Biochemist: Which surface does this nanobody cover? Its target is a PqqD family peptide modification chaperone from an Actinomycetota bacterium.

Target: MRIRSSGVTWREVDGEIVALNLESSSYFATNATGARLWAPLVAGCERADLIELLVATYGIATSTAASDVDRFLGSLRSNGLLDD

Starting nanobody: QVQLQESGGGLVQAGGSLRLSCAASGRTGSIVMMGWYRQAPGKERELVATIVLGDLEIYADSVRGRFTIARDNAKNTVYLQMNSLNPEDTAVYYCNAGRRGSDWGDVPQYWGQGTQVTVSS

Here is the predicted structure of the unmutated complex.
Amino acid sequence: MRIRSSGVTWREVDGEIVALNLESSSYFATNATGARLWAPLVAGCERADLIELLVATYGIATSTAASDVDRFLGSLRSNGLLDD
Amino acid sequence: QVQLQESGGGLVQAGGSLRLSCAASGRTGSIVMMGWYRQAPGKERELVATIVLGDLEIYADSVRGRFTIARDNAKNTVYLQMNSLNPEDTAVYYCNAGRRGSDWGDVPQYWGQGTQVTVSS
Repeated sequence: MRIRSSGVTWREVDGEIVALNLESSSYFATNATGARLWAPLVAGCERADLIELLVATYGIATSTAASDVDRFLGSLRSNGLLDD
Repeated sequence: QVQLQESGGGLVQAGGSLRLSCAASGRTGSIVMMGWYRQAPGKERELVATIVLGDLEIYADSVRGRFTIARDNAKNTVYLQMNSLNPEDTAVYYCNAGRRGSDWGDVPQYWGQGTQVTVSS
């Protein structure tokens, strides 16, 4: 899985991401947690990598991290930002 | 709610210049981008230029080098300087703005009513 390499542009400011899908003209923003997930997705990663990152970073239960990751990935897909 | 008011459109000869303005009012405190889209008769609306967080400028290929977007955050106003205009730039130009939501997700977008730009040969 990765953030699309074409048709998407984004910027990080103050620890948050704002992204534009150039094809749909839709905008997407993250909070600080979403920005932490964004960098691995730019490089390409698996769902499990993101879950492990949230557990390691925030000390939350794996089931909570999985729910948050799935909600985040679902939001990226609905905005056309994810290439998987 | 964000209200957007465009101005500066009009008729101009090919090779000429125009400057569009768009002022935002209402709940402007979380605007994370402002931009310009255009729609020519019989065509779909397309991005012209957008500015994200005050310093990331994104241009359509057809206008790069001719148009410049700038934002005055103090006035919640975005400008589009359009130089070297040609008849293919003729369209209704719409301002838009997006406010950051409560968490991650879609950025709700608001639109102006549009201003006509007509470039004669």

Structural biologist: Mainly the target's strands between Thr9 and Thr30, plus a helix bearing Arg71 and Phe72. Numbering runs sequentially along each chain, without an antibody scheme. All structures and effects here are computed predictions and may not reflect real binding.

Biochemist: Should Gly105Phe+Asp106Arg be avoided?

Structural biologist: Yes, predicted binding drops. In CDR3, Gly105 makes a backbone hydrogen bond with target Ala29, and Asp106 bonds to target Asn79. The candidate has no reliable pose; the larger side chains may crowd the loop.

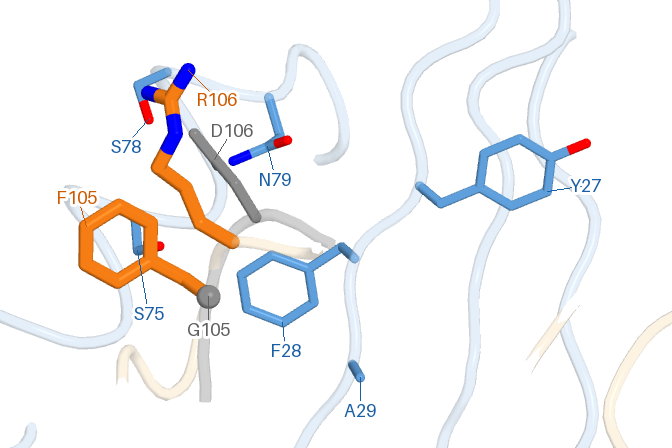
Gly105Phe+Asp106Arg overlaid on the earlier pose near Ala29 and Asn79, with old side chains gray, new ones orange and target residues blue. Only one of the repeated predictions is pictured each time, with dashes for its possible hydrogen bonds; the text counts only contacts that most of the models share.

Biochemist: Can I order Leu56Tyr without losing binding?

Structural biologist: Yes, binding should hold steady. In CDR2, leucine rests against target Arg11. Tyrosine keeps that contact and hydrogen-bonds to target Thr9, without clear benefit, so the starting design remains the current lead.

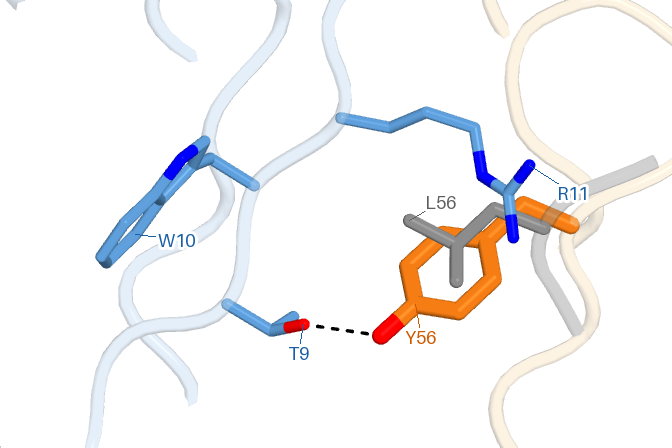
Leu56Tyr beside target Thr9, Trp10 and Arg11.

Biochemist: What's the verdict on Asp103Ser+Trp104Glu?

Structural biologist: Unfavourable, with weaker predicted binding. In CDR3, Asp103 bonds to target Asn31 and Arg71, while Trp104 lies against target Phe28, Thr30 and Phe72. The candidate's placement is uncertain. Glutamate probably suits that aromatic patch poorly, though either edit could be responsible.

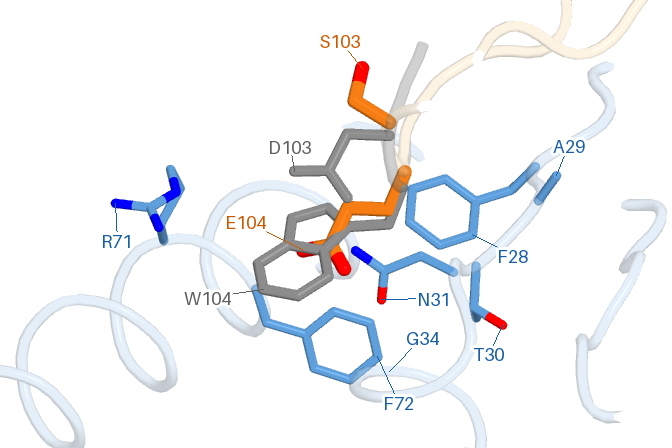
Asp103Ser+Trp104Glu near target Phe28, Asn31, Arg71 and Phe72.

Biochemist: Does Arg100Ile+Val107Tyr improve affinity?

Structural biologist: No, predicted affinity drops sharply, leaving no dependable pose. CDR3's Arg100 forms a salt bridge with target Glu16, which isoleucine cannot make. Val107 pairs its backbone with target Tyr27 and nestles against Phe28 and Ala29, where tyrosine may not fit.

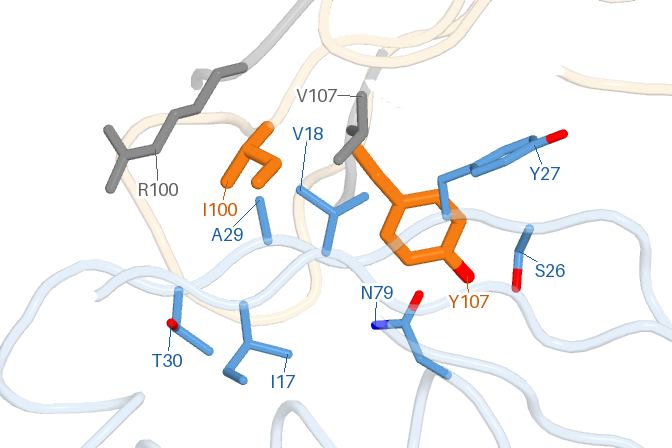
Arg100Ile+Val107Tyr overlaid on the earlier pose near target Tyr27, Ala29 and Thr30.

Biochemist: Can Thr50Gly be regarded as beneficial?

Structural biologist: No, it is predicted to be detrimental. CDR2's Thr50 hydrogen-bonds to target Tyr27. Glycine removes the side chain and may loosen the strand, which could explain why the candidate cannot be placed reliably.

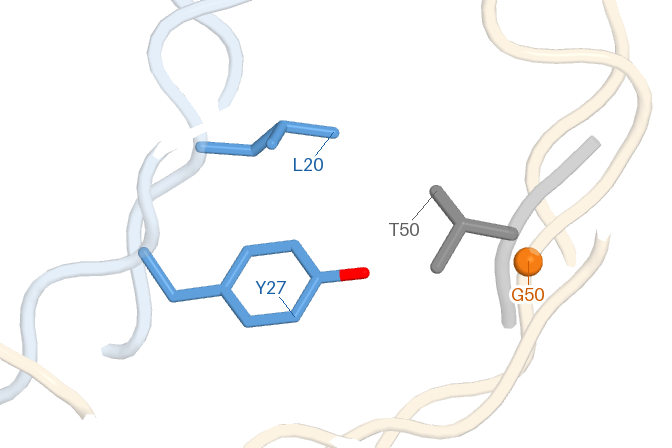
Thr50Gly beside target Leu20 and Tyr27.

Biochemist: Should Val52Leu be avoided?

Structural biologist: No, it boosts predicted binding and becomes the current lead. This CDR2 valine touches target Val18; leucine also reaches target Tyr27, probably filling the hydrophobic space better. The gain comes despite CDR3 losing contacts with target Asn31 and Phe28.

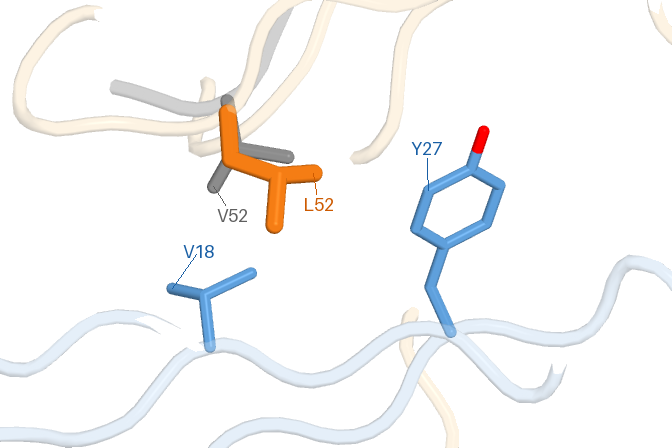
Val52Leu beside target Val18 and Tyr27.

Biochemist: Can I order Gly54Tyr+Leu56Tyr without losing binding?

Structural biologist: Yes, binding should improve, and both edits join the current lead. Glycine only grazes the target, and Tyr54 finds no lasting contact. Tyr56 extends leucine's contact with target Arg11 to Trp10 and hydrogen-bonds to Thr9. Binder Leu52 and Leu53 gain packing, although Arg100 loses its salt bridge. Leu56Tyr alone is neutral in the starting design, so neither tyrosine gets sole credit.

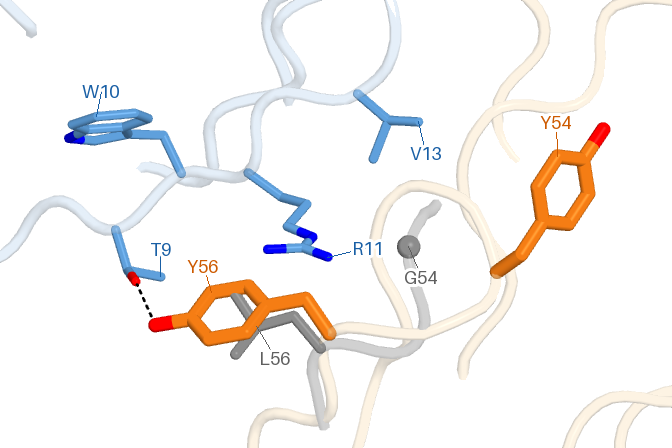
Gly54Tyr+Leu56Tyr beside target Thr9, Trp10, Arg11 and Val13.

Biochemist: What's the verdict on Val32Trp+Leu52Glu?

Structural biologist: Very unfavourable, with much weaker predicted binding and no trustworthy pose. CDR1's Val32 and CDR2's Leu52 both touch target Val18, and Leu52 also meets target Leu20 and Tyr27. Tryptophan may crowd this patch, while glutamate would bury a charge there.

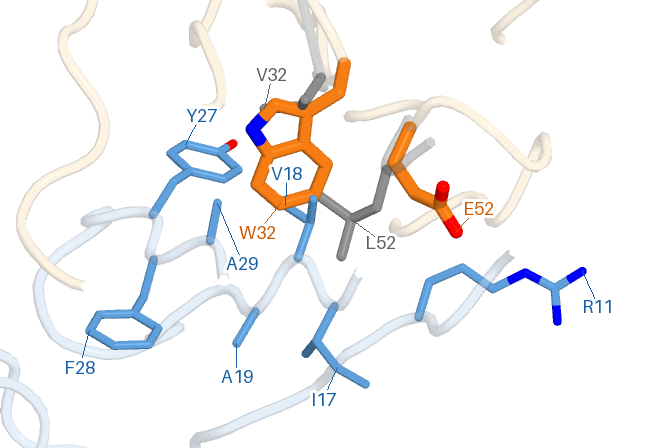
Val32Trp+Leu52Glu overlaid on the earlier pose near target Arg11, Val18 and Tyr27.

Biochemist: Does Leu52Ile+Leu53Glu improve affinity?

Structural biologist: No, predicted affinity falls steeply. Of Leu52's broad packing, isoleucine retains only target Val18. Leu53 spans target Arg11, Val13, Glu16 and Val18; glutamate keeps only Val13 and approaches target Asp14. Lost packing and charge repulsion may both contribute.

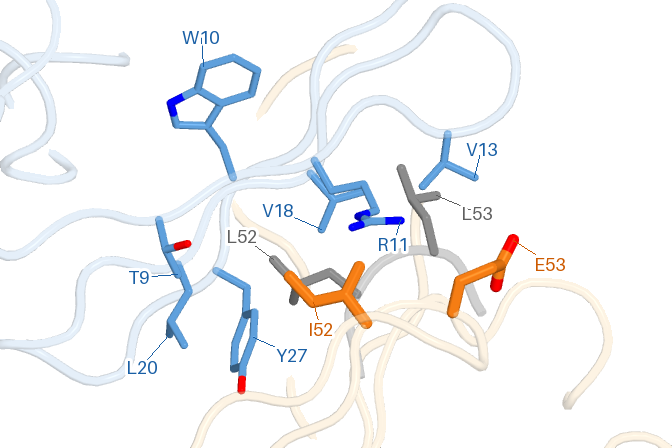
Leu52Ile+Leu53Glu near target Arg11, Val13, Val18 and Tyr27.

Biochemist: Can Val32Lys+Asp106Pro be regarded as beneficial?

Structural biologist: Yes, predicted binding improves, making this the current lead. Lysine keeps valine's contact with target Val18 and adds a salt bridge to target Glu16. Asp106 by now only brushes the target, whereas proline sits against its Phe28 and may stiffen CDR3. Binder Asp103 loses its salt bridge to target Arg71. Either edit, or both, could supply the gain.

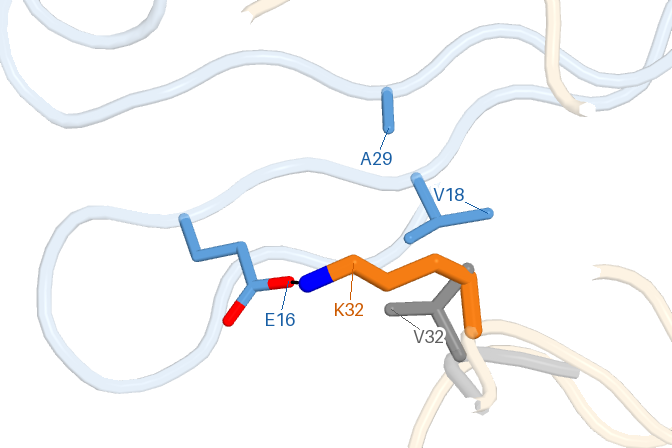
Val32Lys beside target Glu16, Val18 and Ala29.

Biochemist: Should Met33Val be avoided?

Structural biologist: Yes, predicted binding drops. Both side chains touch target Tyr27 from CDR1, but neighbouring Lys32 loses contact with target Val18. The shorter, branched valine may shift the loop, and renewed contacts from binder Arg100 apparently don't compensate.

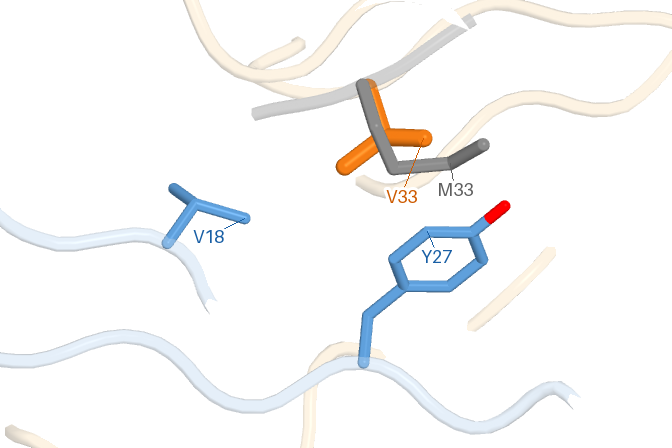
Met33Val beside target Val18 and Tyr27.

Biochemist: Can I order Ser102Asn without losing binding?

Structural biologist: Yes, binding should hold steady. This CDR3 serine skims target Asn31, and asparagine gains a backbone-mediated hydrogen bond to it. Such a peripheral bond probably adds little, and the current lead stays.

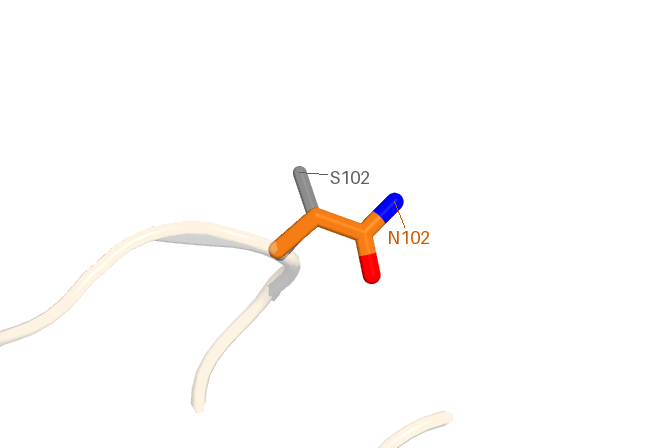
Ser102Asn, with no target residue close enough to be drawn.

Biochemist: What's the verdict on Thr50Ile+Asp55Gln?

Structural biologist: Strongly unfavourable for predicted binding. Isoleucine still touches target Tyr27 but lacks threonine's hydrogen bond. Glutamine gives up CDR2's salt bridge from Asp55 to target Arg11, and binder Lys32 loses its bridge too. These polar losses plausibly add up.

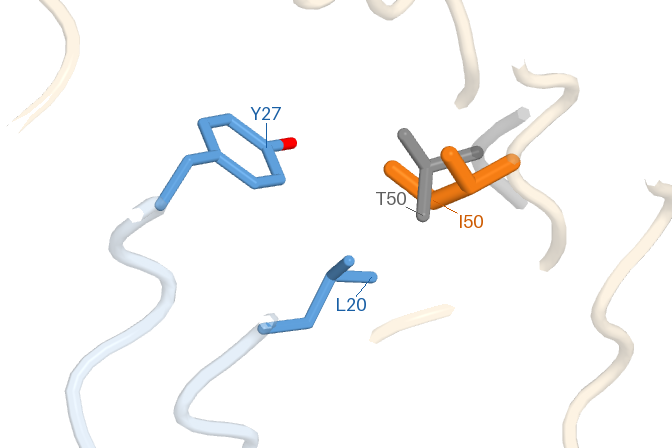
Thr50Ile beside target Leu20 and Tyr27.

Biochemist: Does Leu53Gly+Gln109Glu improve affinity?

Structural biologist: No, predicted affinity is far lower. Glycine abandons Leu53's packing across the strands, merely grazing target Val13. In CDR3, Glu109 still touches target Tyr27 but loses glutamine's hydrogen bond to the backbone of target Ser25, probably because it lacks the amide donor. The two effects can't be separated.

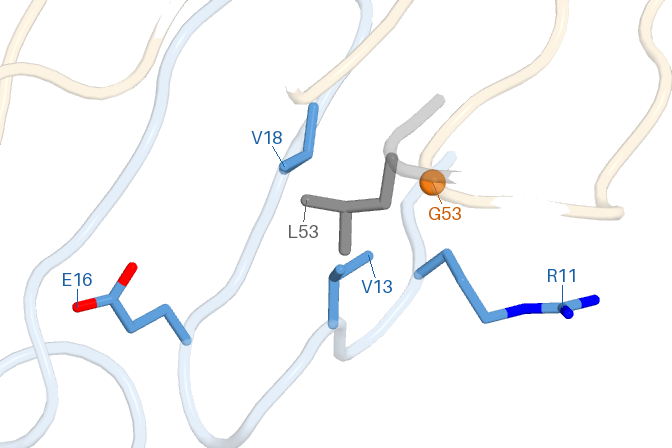
Leu53Gly near target Arg11, Val13, Glu16 and Val18.

Biochemist: Can Leu52Asn+Asp55Gly be regarded as beneficial?

Structural biologist: No, it is predicted to be very detrimental, and the pose is unresolved. Asparagine replaces leucine's hydrophobic packing with a polar group, while glycine removes the charge paired with target Arg11. Both plausibly weaken CDR2's grip.

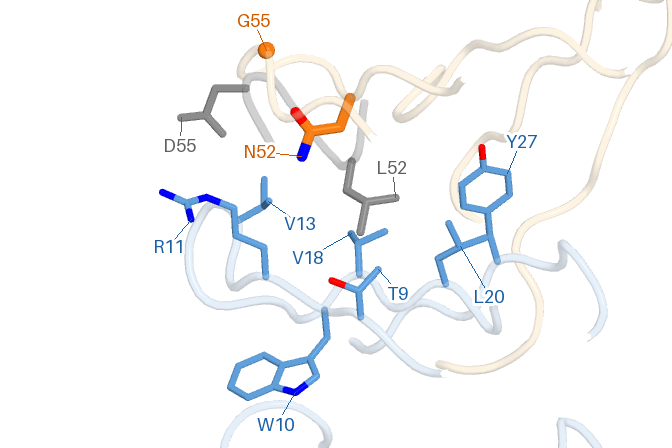
Leu52Asn+Asp55Gly near target Arg11, Val18, Leu20 and Tyr27.

Biochemist: Should Ile58Thr+Asp103Ala be avoided?

Structural biologist: Yes, predicted binding drops heavily, with no clear placement. CDR2's Ile58 lies against target Thr9 and Leu20, which smaller, polar threonine may cover poorly. Asp103 now makes only glancing contact, but it could help shape CDR3.

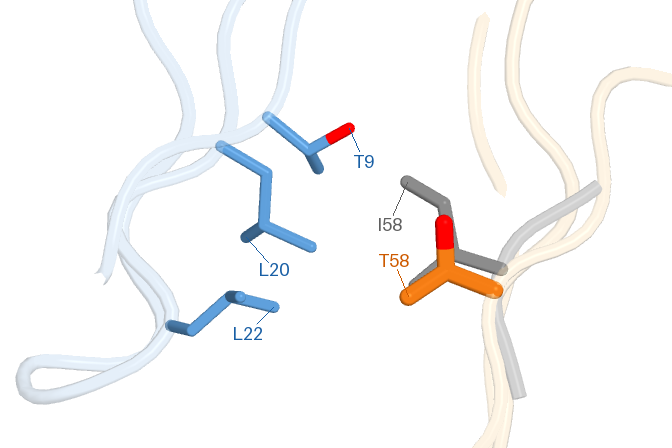
Ile58Thr near target Thr9, Leu20 and Leu22.

Biochemist: Can I order Met33Val+Ile58Val without losing binding?

Structural biologist: No, binding likely drops. Val33 keeps methionine's contact with target Tyr27, while Val58 keeps target Thr9 but no longer reaches Leu20. Met33Val is unfavourable alone, so the cost of shortening Ile58 is unclear.

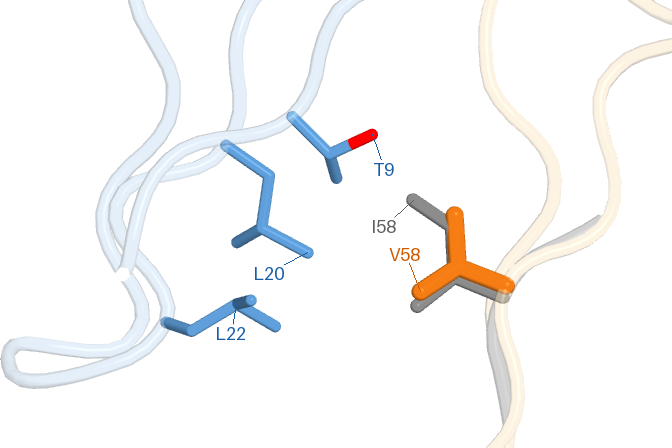
Ile58Val near target Thr9, Leu20 and Leu22.

Biochemist: What's the verdict on Trp104Tyr?

Structural biologist: Neutral. Predicted binding is about unchanged, so the current lead keeps tryptophan. Tyrosine retains target Thr30, Phe72 and Ser75, trading Phe28 and Arg71 for Asn31. Either aromatic seems to suit this patch.

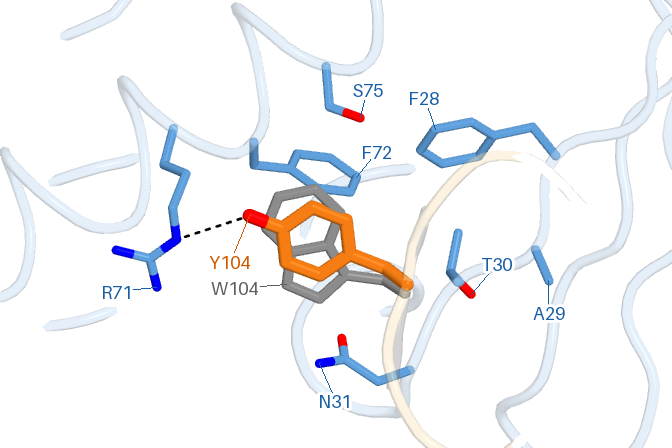
Trp104Tyr near target Phe28, Thr30, Asn31, Phe72 and Ser75.

Biochemist: Does Asp103Pro improve affinity?

Structural biologist: No, predicted affinity drops sharply. Aspartate hardly meets the target, and proline actually gains a backbone hydrogen bond with target Asn31. Binder Lys32 and Leu53 lose packing against target Glu16, but the contacts don't explain so large a fall. Proline may strain CDR3.

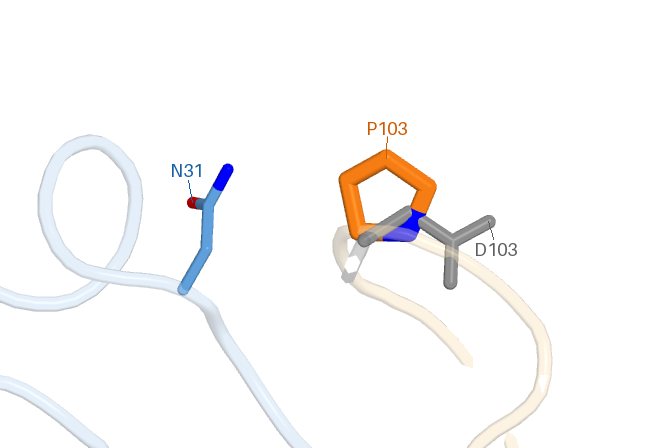
Asp103Pro beside target Asn31.

Biochemist: Which design comes out best?

Structural biologist: The one carrying Val32Lys+Val52Leu+Gly54Tyr+Leu56Tyr+Asp106Pro. Its predicted binding is far better than the starting design's, and its interface is modelled with confidence.

Final nanobody: QVQLQESGGGLVQAGGSLRLSCAASGRTGSIKMMGWYRQAPGKERELVATILLYDYEIYADSVRGRFTIARDNAKNTVYLQMNSLNPEDTAVYYCNAGRRGSDWGPVPQYWGQGTQVTVSS

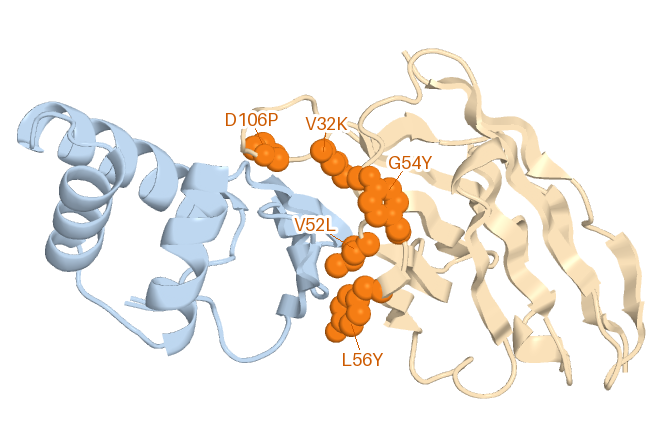
The final complex, with the target pale blue, the binder pale orange and side chains differing from the start as orange spheres.

Biochemist: What does this target want from a binder?

Structural biologist: The predictions favour hydrophobic cover across its strands: leucines at binder positions 52 and 53 around target Val18, Met33 against target Tyr27, and Ile58 against target Leu20. Polar partners surround that core, with Lys32 pairing with target Glu16, Asp55 with Arg11, Tyr56 with Thr9, Thr50 and framework Tyr37 with Tyr27, and Gln109 with the Ser25 backbone.

In CDR3, they favour an aromatic at 104 against target Phe72, Pro106 against target Phe28, and compact Gly105 and Val107 pairing with the target's backbone. Much of this rests on paired edits or modelled contacts alone. The predictions disfavour Gly50, Val33 and Pro103 individually, and combinations that put acids on hydrophobic patches, shrink the CDR2 leucines, remove Asp55's charge or add bulk at 105 or 107.